Reading a Nanobody Interface, One Substitution at a Time

The target is the pyrroloquinoline quinone biosynthesis peptide chaperone PqqD, from bacteria: MPSIGEIRSPGASTDRMMSDLHLPRLGRGVRLKYDPVRQTQMLLRPEGALALNSSATVVLELCDGKRTVQEIIAELEAKYESTDIADDIRDLLASLAELGVVVYADR
The starting binder is a nanobody, with residues numbered sequentially along the chain shown: QVQLVESGGGSVQAGGSLRLSCAASGVTGRIRAMGWFRQAPGKQREFVAAILILFELPYYADSVKGRFTITRDNAKNTMYLQMDSLKPEDTAVYYCNARIKDPSGDVYDYWGQGTQVTVSS

A model of the two together, with the target as the first chain:
């Protein structure tokens, strides 16, 4: 079960690097679709729909099963000229993986 | 100094509702996530719900999905937990948590002092 309340030990960087080599893609039956009535991107799955903000949308658009997490981070950091978002992206992908929204193609 | 202050706890009959609030103050860095944990007597603290701030993405423990709703207001430093269809097993002290990246780049978890929720059958 994911938890934001437990500070992981300083050794968590090794786990992060292993996670960075995964190839995330949208899970079975999951797709993105713009909802013009709500004017928002929707993540559609059999269990229901989840509204996404623009930041989450750009991450999920790169989850094609062919980019590693590391490559997704590098591409977005370059595009937005930022080095502050890597851990946010990792947290997002981990949370969506717990929900089955994201799966890893290399598994 | 970062401080998290919970409010809204209390006693309610099973099937009832409560709304918890958590106000963050003294933040000089960037809040990455805010959430709620709970601890019942004799049990370990367990995750309830959180929001990933950059993505405005709520997520929930299985035991509360469909009954609890976490939201954040436009001020961005106050978080709410709407708890509906409460059960006696929801009885616990509820703690607010925030994961904050300070200006030096280090990440810390901060905790409130807790608010008691009691659900009687």
């Amino acid at each position: 079960m994911p938890s934001i309340g437990e500070i992981r030990s300083p050794g968590a960087s090794t786990d992060r690097m292993m996670s960075d080599l995964h190839l995330p893609r949208l899970g079975r039956g999951v797709r993105l679709k713009y909802d013009p009535v709500r004017q928002t991107q929707m993540l559609l799955r059999p269990e229901g729909a989840l509204a996404l903000n623009s930041s989450a949308t750009v991450v999920l658009e790169l989850c094609d099963g062919k980019r590693t997490v590391q490559e997704i981070i590098a591409e977005l950091e370059a595009k937005y000229e930022s080095t502050d978002i890597a851990d946010d992206i990792r947290d997002l992908l981990a949370s969506l993986a717990e929900l089955g929204v994201v799966v890893y193609a290399d598994r | 100094q970062v401080q998290l202050v919970e409010s809204g706890g209390g006693s309610v009959q099973a099937g009832g509702s409560l709304r918890l609030s958590c106000a963050a103050s003294g933040v000089t860095g960037r809040i990455r996530a805010m959430g709620w944990f709970r601890q019942a007597p004799g049990k370990q603290r367990e995750f309830v719900a959180a929001i990933l701030i950059l993505f405005e993405l709520p997520y929930y423990a299985d035991s509360v999905k469909g009954r609890f709703t976490i939201t954040r207001d436009n001020a961005k430093n106050t978080m709410y937990l709407q708890m509906d269809s409460l059960k006696p097993e929801d009885t616990a002290v509820y703690y607010c948590n925030a994961r904050i990246k300070d200006p030096s780049g280090d990440v810390y978890d901060y905790w409130g002092q807790g608010t008691q929720v009691t659900v009687s059958s």

Every structure and every binding effect described here was calculated by computer; none was measured in the laboratory.

The first candidate carries Arg30Thr. In the baseline, which is the starting binder, Arg30 sits in CDR1. Its side chain hydrogen-bonds to the backbone of the target's Asp84, in a loop, and forms salt bridges with target Asp84 and Asp88. What happens when a short, uncharged threonine takes its place?

Result: the substitution is expected to hurt badly, and the baseline is unchanged. The model finds no dependable placement for Thr30. The likely reason is the lost positive charge, which had been facing two acidic residues.

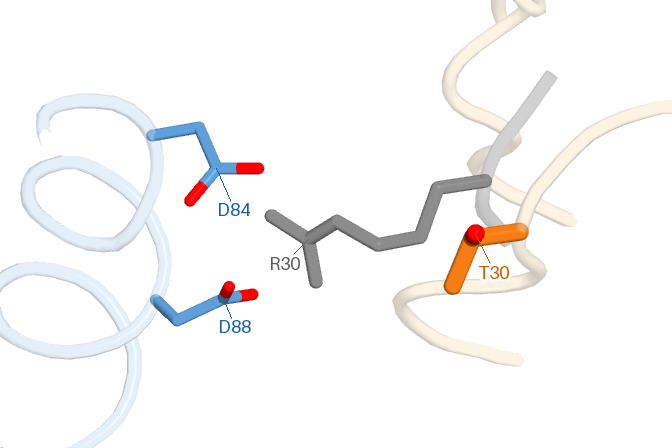
Arg30Thr in close-up, with the old side chain in gray, the new one in orange and target residues Asp84 and Asp88 in blue. Throughout, dashed lines are the polar contacts of just the one model drawn; only those that persist from model to model count as bonds in the text.

The next candidate tries Arg30Tyr at the same position. Arg30 still makes its hydrogen bond to the backbone of Asp84 and its salt bridges with Asp84 and Asp88. Can a large aromatic side chain with a hydroxyl group stand in for it?

Result: this is expected to hurt, though less severely than threonine did, so Arg30 stays. Tyr30 has no reliable modelled position either. Tyrosine offers size and some polarity but no positive charge, which probably matters beside two aspartates.

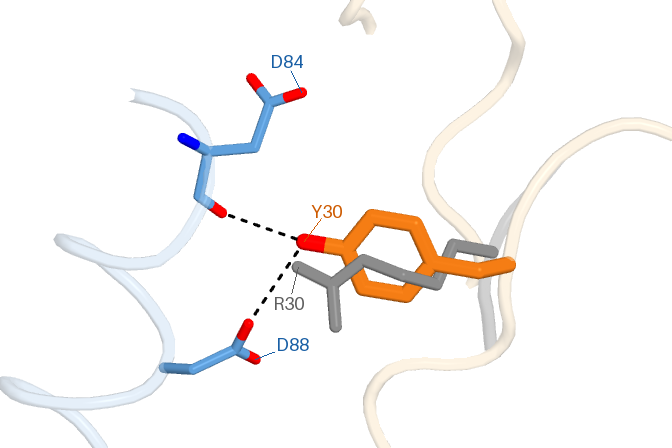
Arg30Tyr in close-up, with target residues Asp84 and Asp88.

Now consider Leu54Phe, in CDR2. Leu54 makes a hydrogen bond through its own backbone to target Asn53, and its side chain packs against target Asp88. Does a bigger, aromatic side chain suit this spot?

Result: the substitution is expected to help, and the baseline now carries Phe54. The backbone hydrogen bond to Asn53 remains, while the side chain touches Ser55, Ile85 and Asp88. The broader ring probably covers more of the target than leucine could.

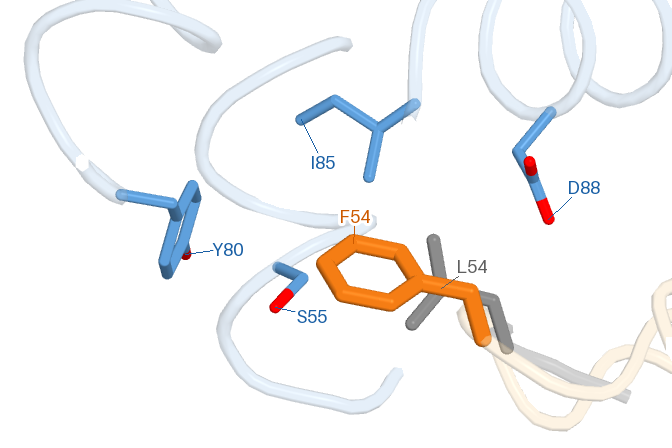
Leu54Phe in close-up, with target residues Ser55, Tyr80, Ile85 and Asp88.

Further along CDR2, the next candidate has Leu57Phe. Leu57 packs on two greasy target residues, Leu50 in a strand and Leu92 in a helix. Would phenylalanine do more here?

Result: it too is expected to help, and Phe57 joins the baseline. The new side chain keeps both leucine contacts and adds Ser95, Leu96 and Leu99. A larger hydrophobic surface against a leucine-rich patch is the plausible explanation.

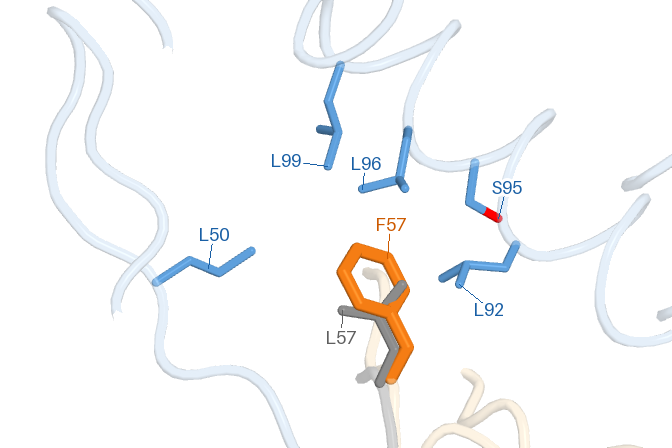
Leu57Phe in close-up, with target residues Leu50, Leu92, Ser95, Leu96 and Leu99.

Return to position 54 with Phe54Asp. In the baseline, Phe54 packs on target Ser55, Tyr80, Ile85 and Asp88. What does a small, negatively charged side chain do in its place?

Result: a large loss is predicted; the substitution is expected to hurt badly, and Phe54 is kept. Asp54 cannot be placed with any confidence. It gives up the hydrophobic bulk and brings a negative charge towards acidic Asp88, and either could contribute.

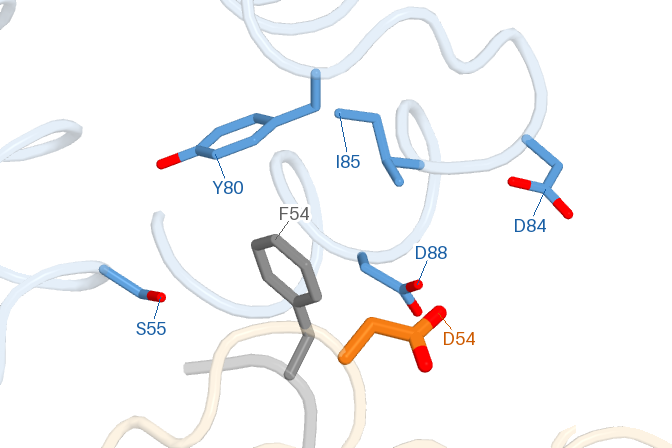
Phe54Asp in close-up, with target residues Ser55, Tyr80, Asp84, Ile85 and Asp88.

The neighboring CDR2 residue is changed in Phe55Tyr, which adds just one hydroxyl group. Phe55 makes a hydrogen bond through its backbone to Asn53 and packs on Ser55, Ala56, Val59, Asp88, Ile89 and Leu92 of the target. Is so small a change tolerated?

Result: surprisingly for its size, it is expected to hurt badly, and the baseline stands. Tyr55 shows the same contacts as before, but the binder's Phe54 loses its packing on Ile85 and Asp88. The added polar group may fit poorly among largely hydrophobic neighbors, though the contacts at position 55 itself do not show this.

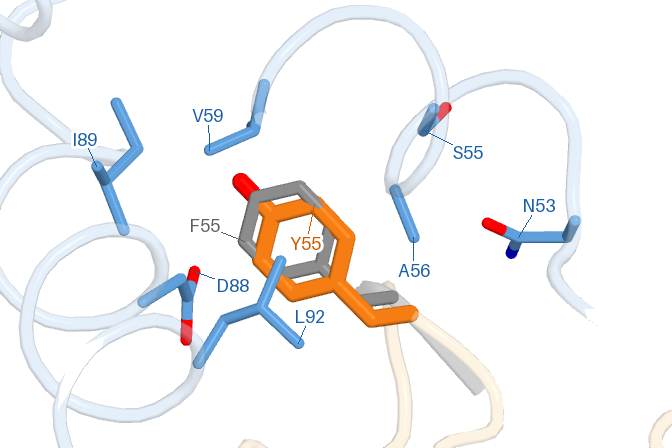
Phe55Tyr in close-up, with target residues Asn53, Ser55, Ala56, Val59, Asp88, Ile89 and Leu92.

Two CDR2 residues change together in Phe57His/Tyr59His. Phe57 packs on target Leu50, Leu92, Ser95, Leu96 and Leu99, while Tyr59 packs on target Arg8. Is it worth trading two larger aromatic residues for two histidines?

Result: the pair is expected to help, and both histidines enter the baseline. His57 now packs on Leu92 and hydrogen-bonds to Ser95; His59 hydrogen-bonds to and packs on Ser95 and Glu98. The binding pose shifts, and some contacts made by Arg32, Ala33 and Phe54 disappear. New polar contacts with the helix may outweigh those losses, but this candidate cannot say which histidine matters more.

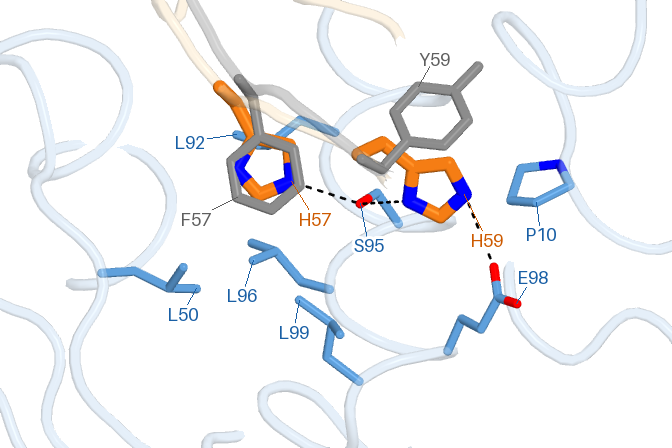
Phe57His/Tyr59His in close-up, with target residues Pro10, Leu50, Leu92, Ser95, Leu96, Glu98 and Leu99.

Position 54 is examined again with Phe54Ala. In the current baseline, Phe54 makes its backbone hydrogen bond to Asn53 and packs on target Ser55, Tyr80 and Ile85. How much depends on the ring, if no charge is introduced?

Result: trimming the side chain is expected to hurt badly, so Phe54 remains. Ala54 has no trustworthy placement in the model. Since alanine is uncharged, loss of bulk alone appears sufficient to do damage here.

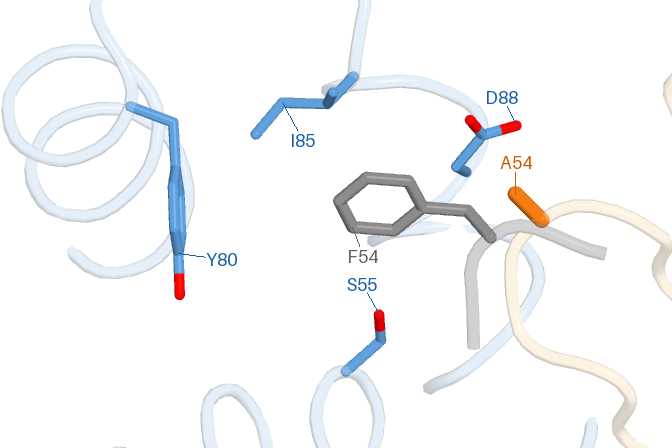
Phe54Ala in close-up, with target residues Ser55, Tyr80, Ile85 and Asp88.

The following candidate combines Glu56Ile/Pro58Met, both in CDR2. Glu56 packs on target Asn53, and Pro58 makes only marginal contact with target Ser95. Do two more flexible, greasy side chains improve this edge?

Result: together they are expected to hurt badly, and neither is adopted. Ile56 has only a slight contact with Asn53, and Met58 has no lasting one. The pose shifts: Phe54 loses its backbone hydrogen bond to Asn53 and its packing on Ser55, while gaining contact with Asp88, and His59 gains Leu99. The disturbed Phe54 may explain the loss, but the two substitutions cannot be judged separately.

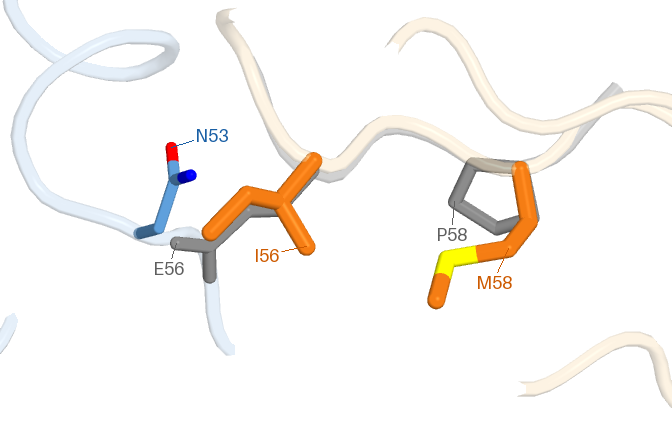
Glu56Ile from the Glu56Ile/Pro58Met pair in close-up, with target residue Asn53.

Another pair is Arg30Gln/Asn97Ala. Arg30, in CDR1, hydrogen-bonds to the backbone of Asp84 and forms a salt bridge with Asp88; Asn97, in CDR3, has no steady contact with the target. Can a neutral polar residue replace the arginine while alanine replaces the asparagine?

Result: the combination is expected to hurt, and the baseline keeps Arg30 and Asn97. Gln30 holds no steady contact, while Ala97 packs on target Ile4. As the pose shifts, Arg32 gains a hydrogen bond to the backbone of Asp84 but loses its salt bridge with Asp91. Weaker charge pairing is a reasonable suspect, though the pair leaves the blame unassigned.

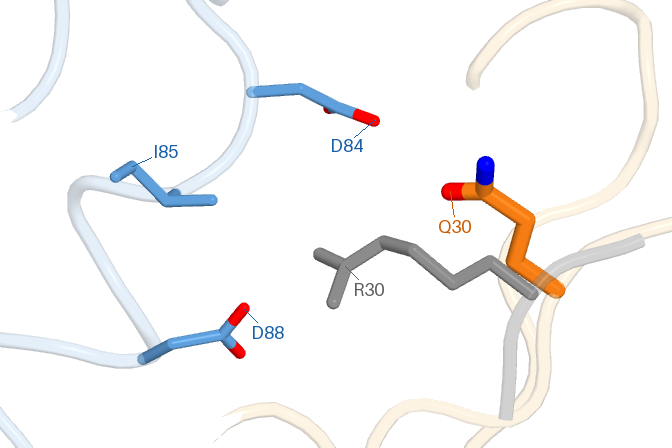
Arg30Gln from the Arg30Gln/Asn97Ala pair in close-up, with target residues Asp84, Ile85 and Asp88.

In CDR1, the candidate Ala33Ile enlarges a small hydrophobic residue. Ala33 makes no steady contact with the target in the baseline. Does the extra size find something useful to touch?

Result: the substitution is expected to make little difference, and Ala33 stays. Ile33 does pack on target Ile4, yet this added hydrophobic contact seems to bring no clear gain.

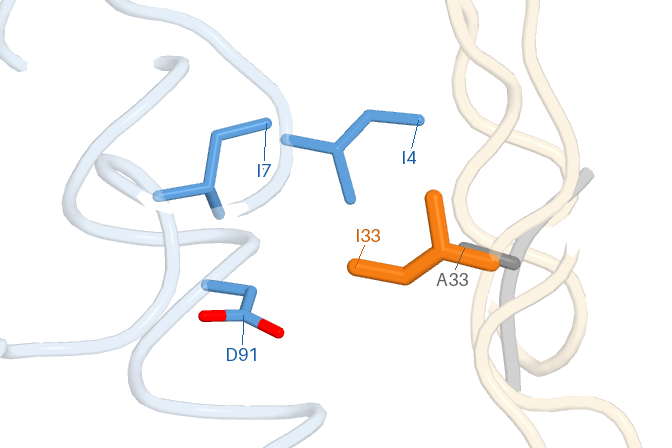
Ala33Ile in close-up, with target residues Ile4, Ile7 and Asp91.

Arg30Tyr is now tested on the improved baseline. Arg30 hydrogen-bonds to the backbone of Asp84 and forms a salt bridge with Asp88. Do the changes made in CDR2 leave more room for tyrosine?

Result: no; it is expected to hurt badly, and arginine is retained. Tyr30 forms a hydrogen bond with Asp88, and the shifted pose adds contacts from Arg32 to the backbone of Asp87 and from Ala50 to Ile4. These do not appear to make up for the lost charge pairing.

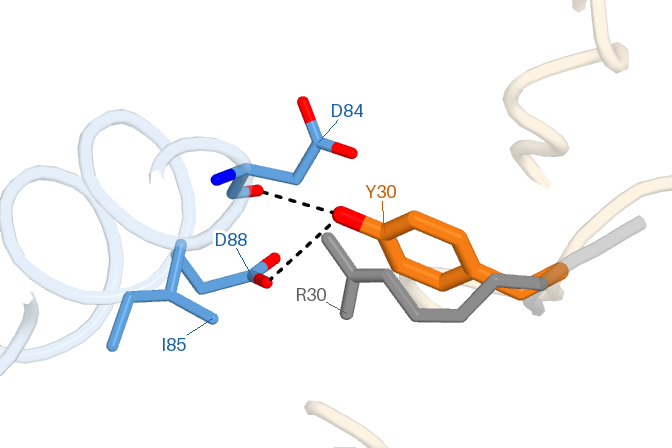
Arg30Tyr on the later baseline in close-up, with target residues Asp84, Ile85 and Asp88.

The candidate His57Phe reverses one half of the histidine pair while His59 stays. His57 packs on Leu92 and hydrogen-bonds to Ser95. Which suits this place better, the polar ring or the greasy one?

Result: neither stands out. The change is expected to be roughly neutral, and His57 remains. Phe57 packs on Leu50, Leu52, Leu92, Ser95, Leu96 and Leu99, but the pose shifts and His59 loses its hydrogen bond to Ser95. Hydrophobic gains and polar losses may balance. The comparison also hints that His59 accounted for much of the earlier pair's benefit.

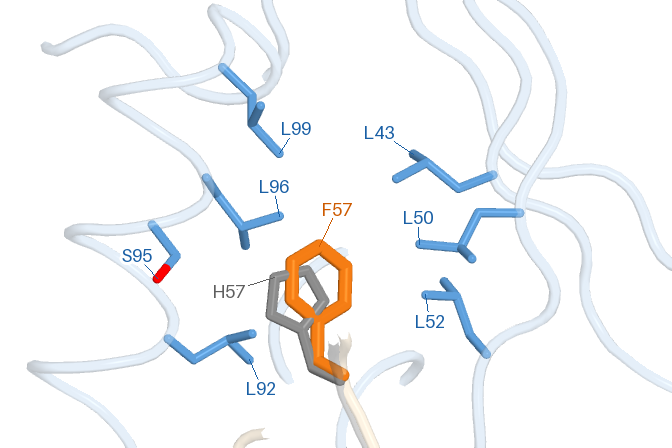
His57Phe in close-up, with target residues Leu43, Leu50, Leu52, Leu92, Ser95, Leu96 and Leu99.

In CDR3, the next candidate is Ser104Gly. Ser104 has no steady contact with the target. Does removing its side chain matter?

Result: almost no effect is expected, and the baseline keeps Ser104. Gly104 makes no steady contact either, which fits a position away from the interface.

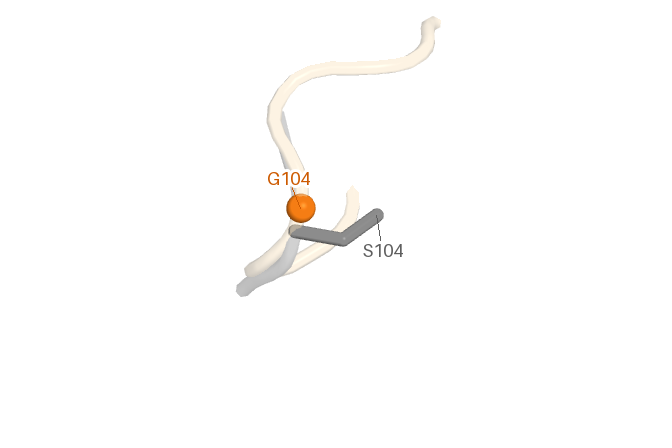
Ser104Gly in close-up, where no target residue is close enough to be drawn.

Arg30Lys/Leu52Asp joins a CDR1 change to a CDR2 change. Arg30 hydrogen-bonds to the backbone of Asp84 and pairs with Asp88, while Leu52 packs on target Asp91 and Leu92. The lysine preserves positive charge; the aspartate replaces a greasy side chain with an acidic one. What is the net effect?

Result: the pair is expected to hurt badly and is not carried forward. Neither new residue has a convincing modelled position. Placing a negative charge near Asp91 is a likely problem, but the effect of lysine cannot be separated out.

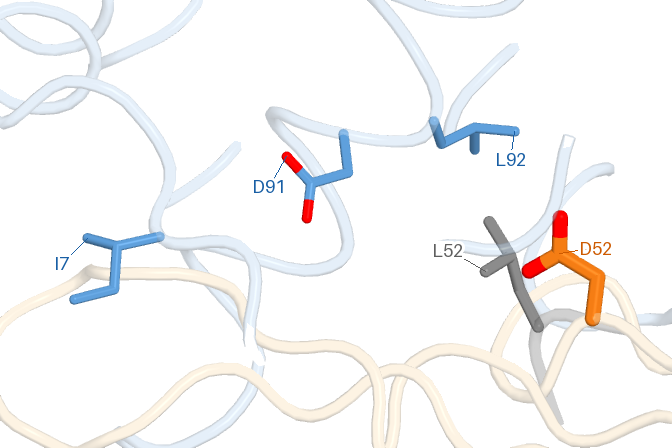
Leu52Asp from the Arg30Lys/Leu52Asp pair in close-up, with target residues Ile7, Asp91 and Leu92.

Asp102Thr removes a negative charge from CDR3. Asp102 makes no steady contact with the target. Could losing that charge still help against an acidic surface?

Result: the outcome is expected to be about the same, so Asp102 stays. Thr102 makes no steady contact, although Trp111 elsewhere in the binder now packs on target Met1. The charge is probably too remote to matter much.

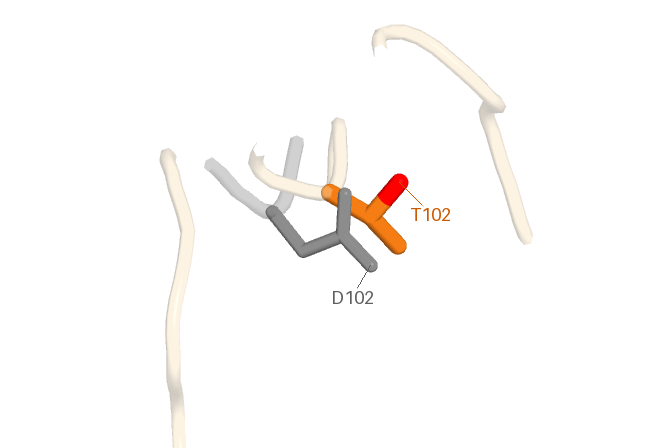
Asp102Thr in close-up, where no target residue is close enough to be drawn.

Phe54Val offers position 54 a mid-sized hydrophobic side chain. Phe54 makes its backbone hydrogen bond to Asn53 and packs on Ser55, Tyr80 and Ile85. Is being greasy enough?

Result: it is expected to hurt badly, and Phe54 is retained. Val54 keeps the backbone hydrogen bond, but the side-chain packing is gone. Valine is probably too small to fill the space the aromatic ring occupies.

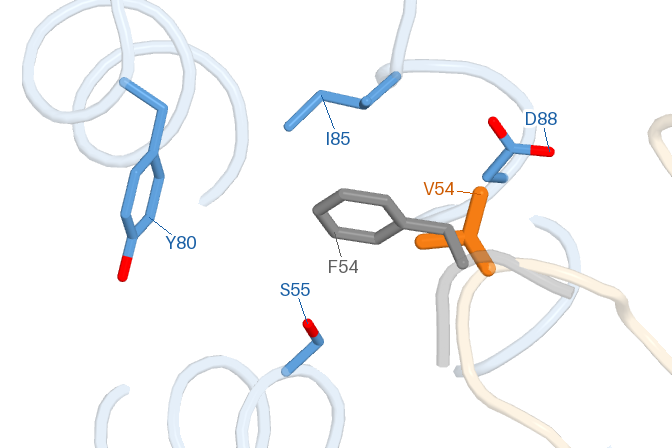
Phe54Val in close-up, with target residues Ser55, Tyr80, Ile85 and Asp88.

Leu52Arg places a long, positively charged side chain in CDR2. Leu52 packs on target Asp91 and Leu92. Could arginine profit from the nearby aspartate?

Result: it is expected to hurt badly, and Leu52 stays in the baseline. The model gives Arg52 no dependable placement. A favorable charge nearby does not seem to compensate for losing a compact hydrophobic side chain.

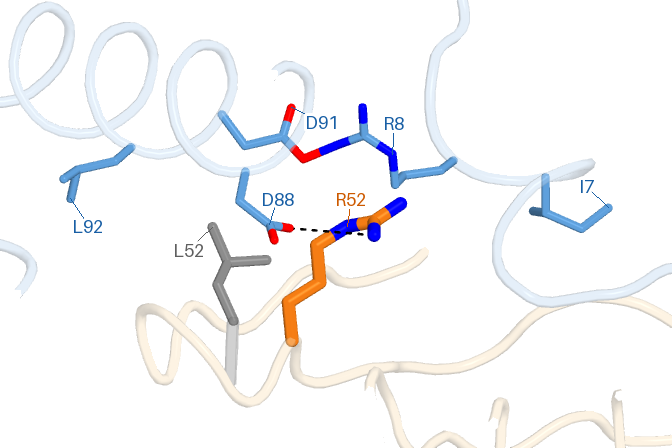
Leu52Arg in close-up, with target residues Ile7, Arg8, Asp88, Asp91 and Leu92.

The best design overall is therefore the one carrying Leu54Phe/Leu57His/Tyr59His relative to the starting binder. Taken together, these changes are expected to help greatly.

The final binder sequence is: QVQLVESGGGSVQAGGSLRLSCAASGVTGRIRAMGWFRQAPGKQREFVAAILIFFEHPHYADSVKGRFTITRDNAKNTMYLQMDSLKPEDTAVYYCNARIKDPSGDVYDYWGQGTQVTVSS

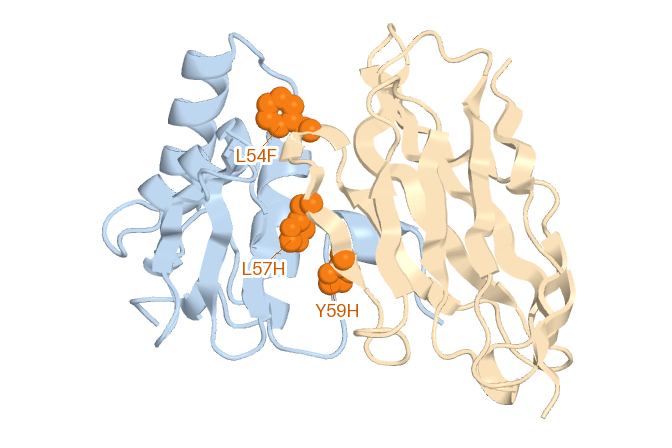
The whole final complex, with the target in pale blue, the binder in pale orange and the side chains that differ from the start as orange spheres.

What does this target want from a binder? The predictions favor positive charge in CDR1, facing the acidic residues Asp84, Asp88 and Asp91. Arginine is the best choice seen at position 30: threonine and tyrosine are both predicted to be worse, while glutamine and lysine were tried only alongside other changes. Arg32 and Lys101 also form modelled salt bridges with this acidic patch, but neither was varied.

In CDR2, the predictions favor a large aromatic residue at position 54, where phenylalanine surpasses leucine, and alanine, valine and aspartate all fare badly. Position 55 favors phenylalanine over tyrosine, so an added hydroxyl is best avoided there. Position 52 favors leucine: arginine is predicted to do badly, and aspartate did so in a pair. Position 57 accepts either phenylalanine or histidine when His59 is present. Histidine at 59 looks favorable beside Ser95 and Glu98, although it was introduced only together with His57. Changing Glu56 and Pro58 together is best avoided, with the responsible residue unknown.

Finally, a new contact is not automatically a gain, as Ala33Ile shows, and substitutions away from the interface, at positions 102 and 104, are predicted to change little.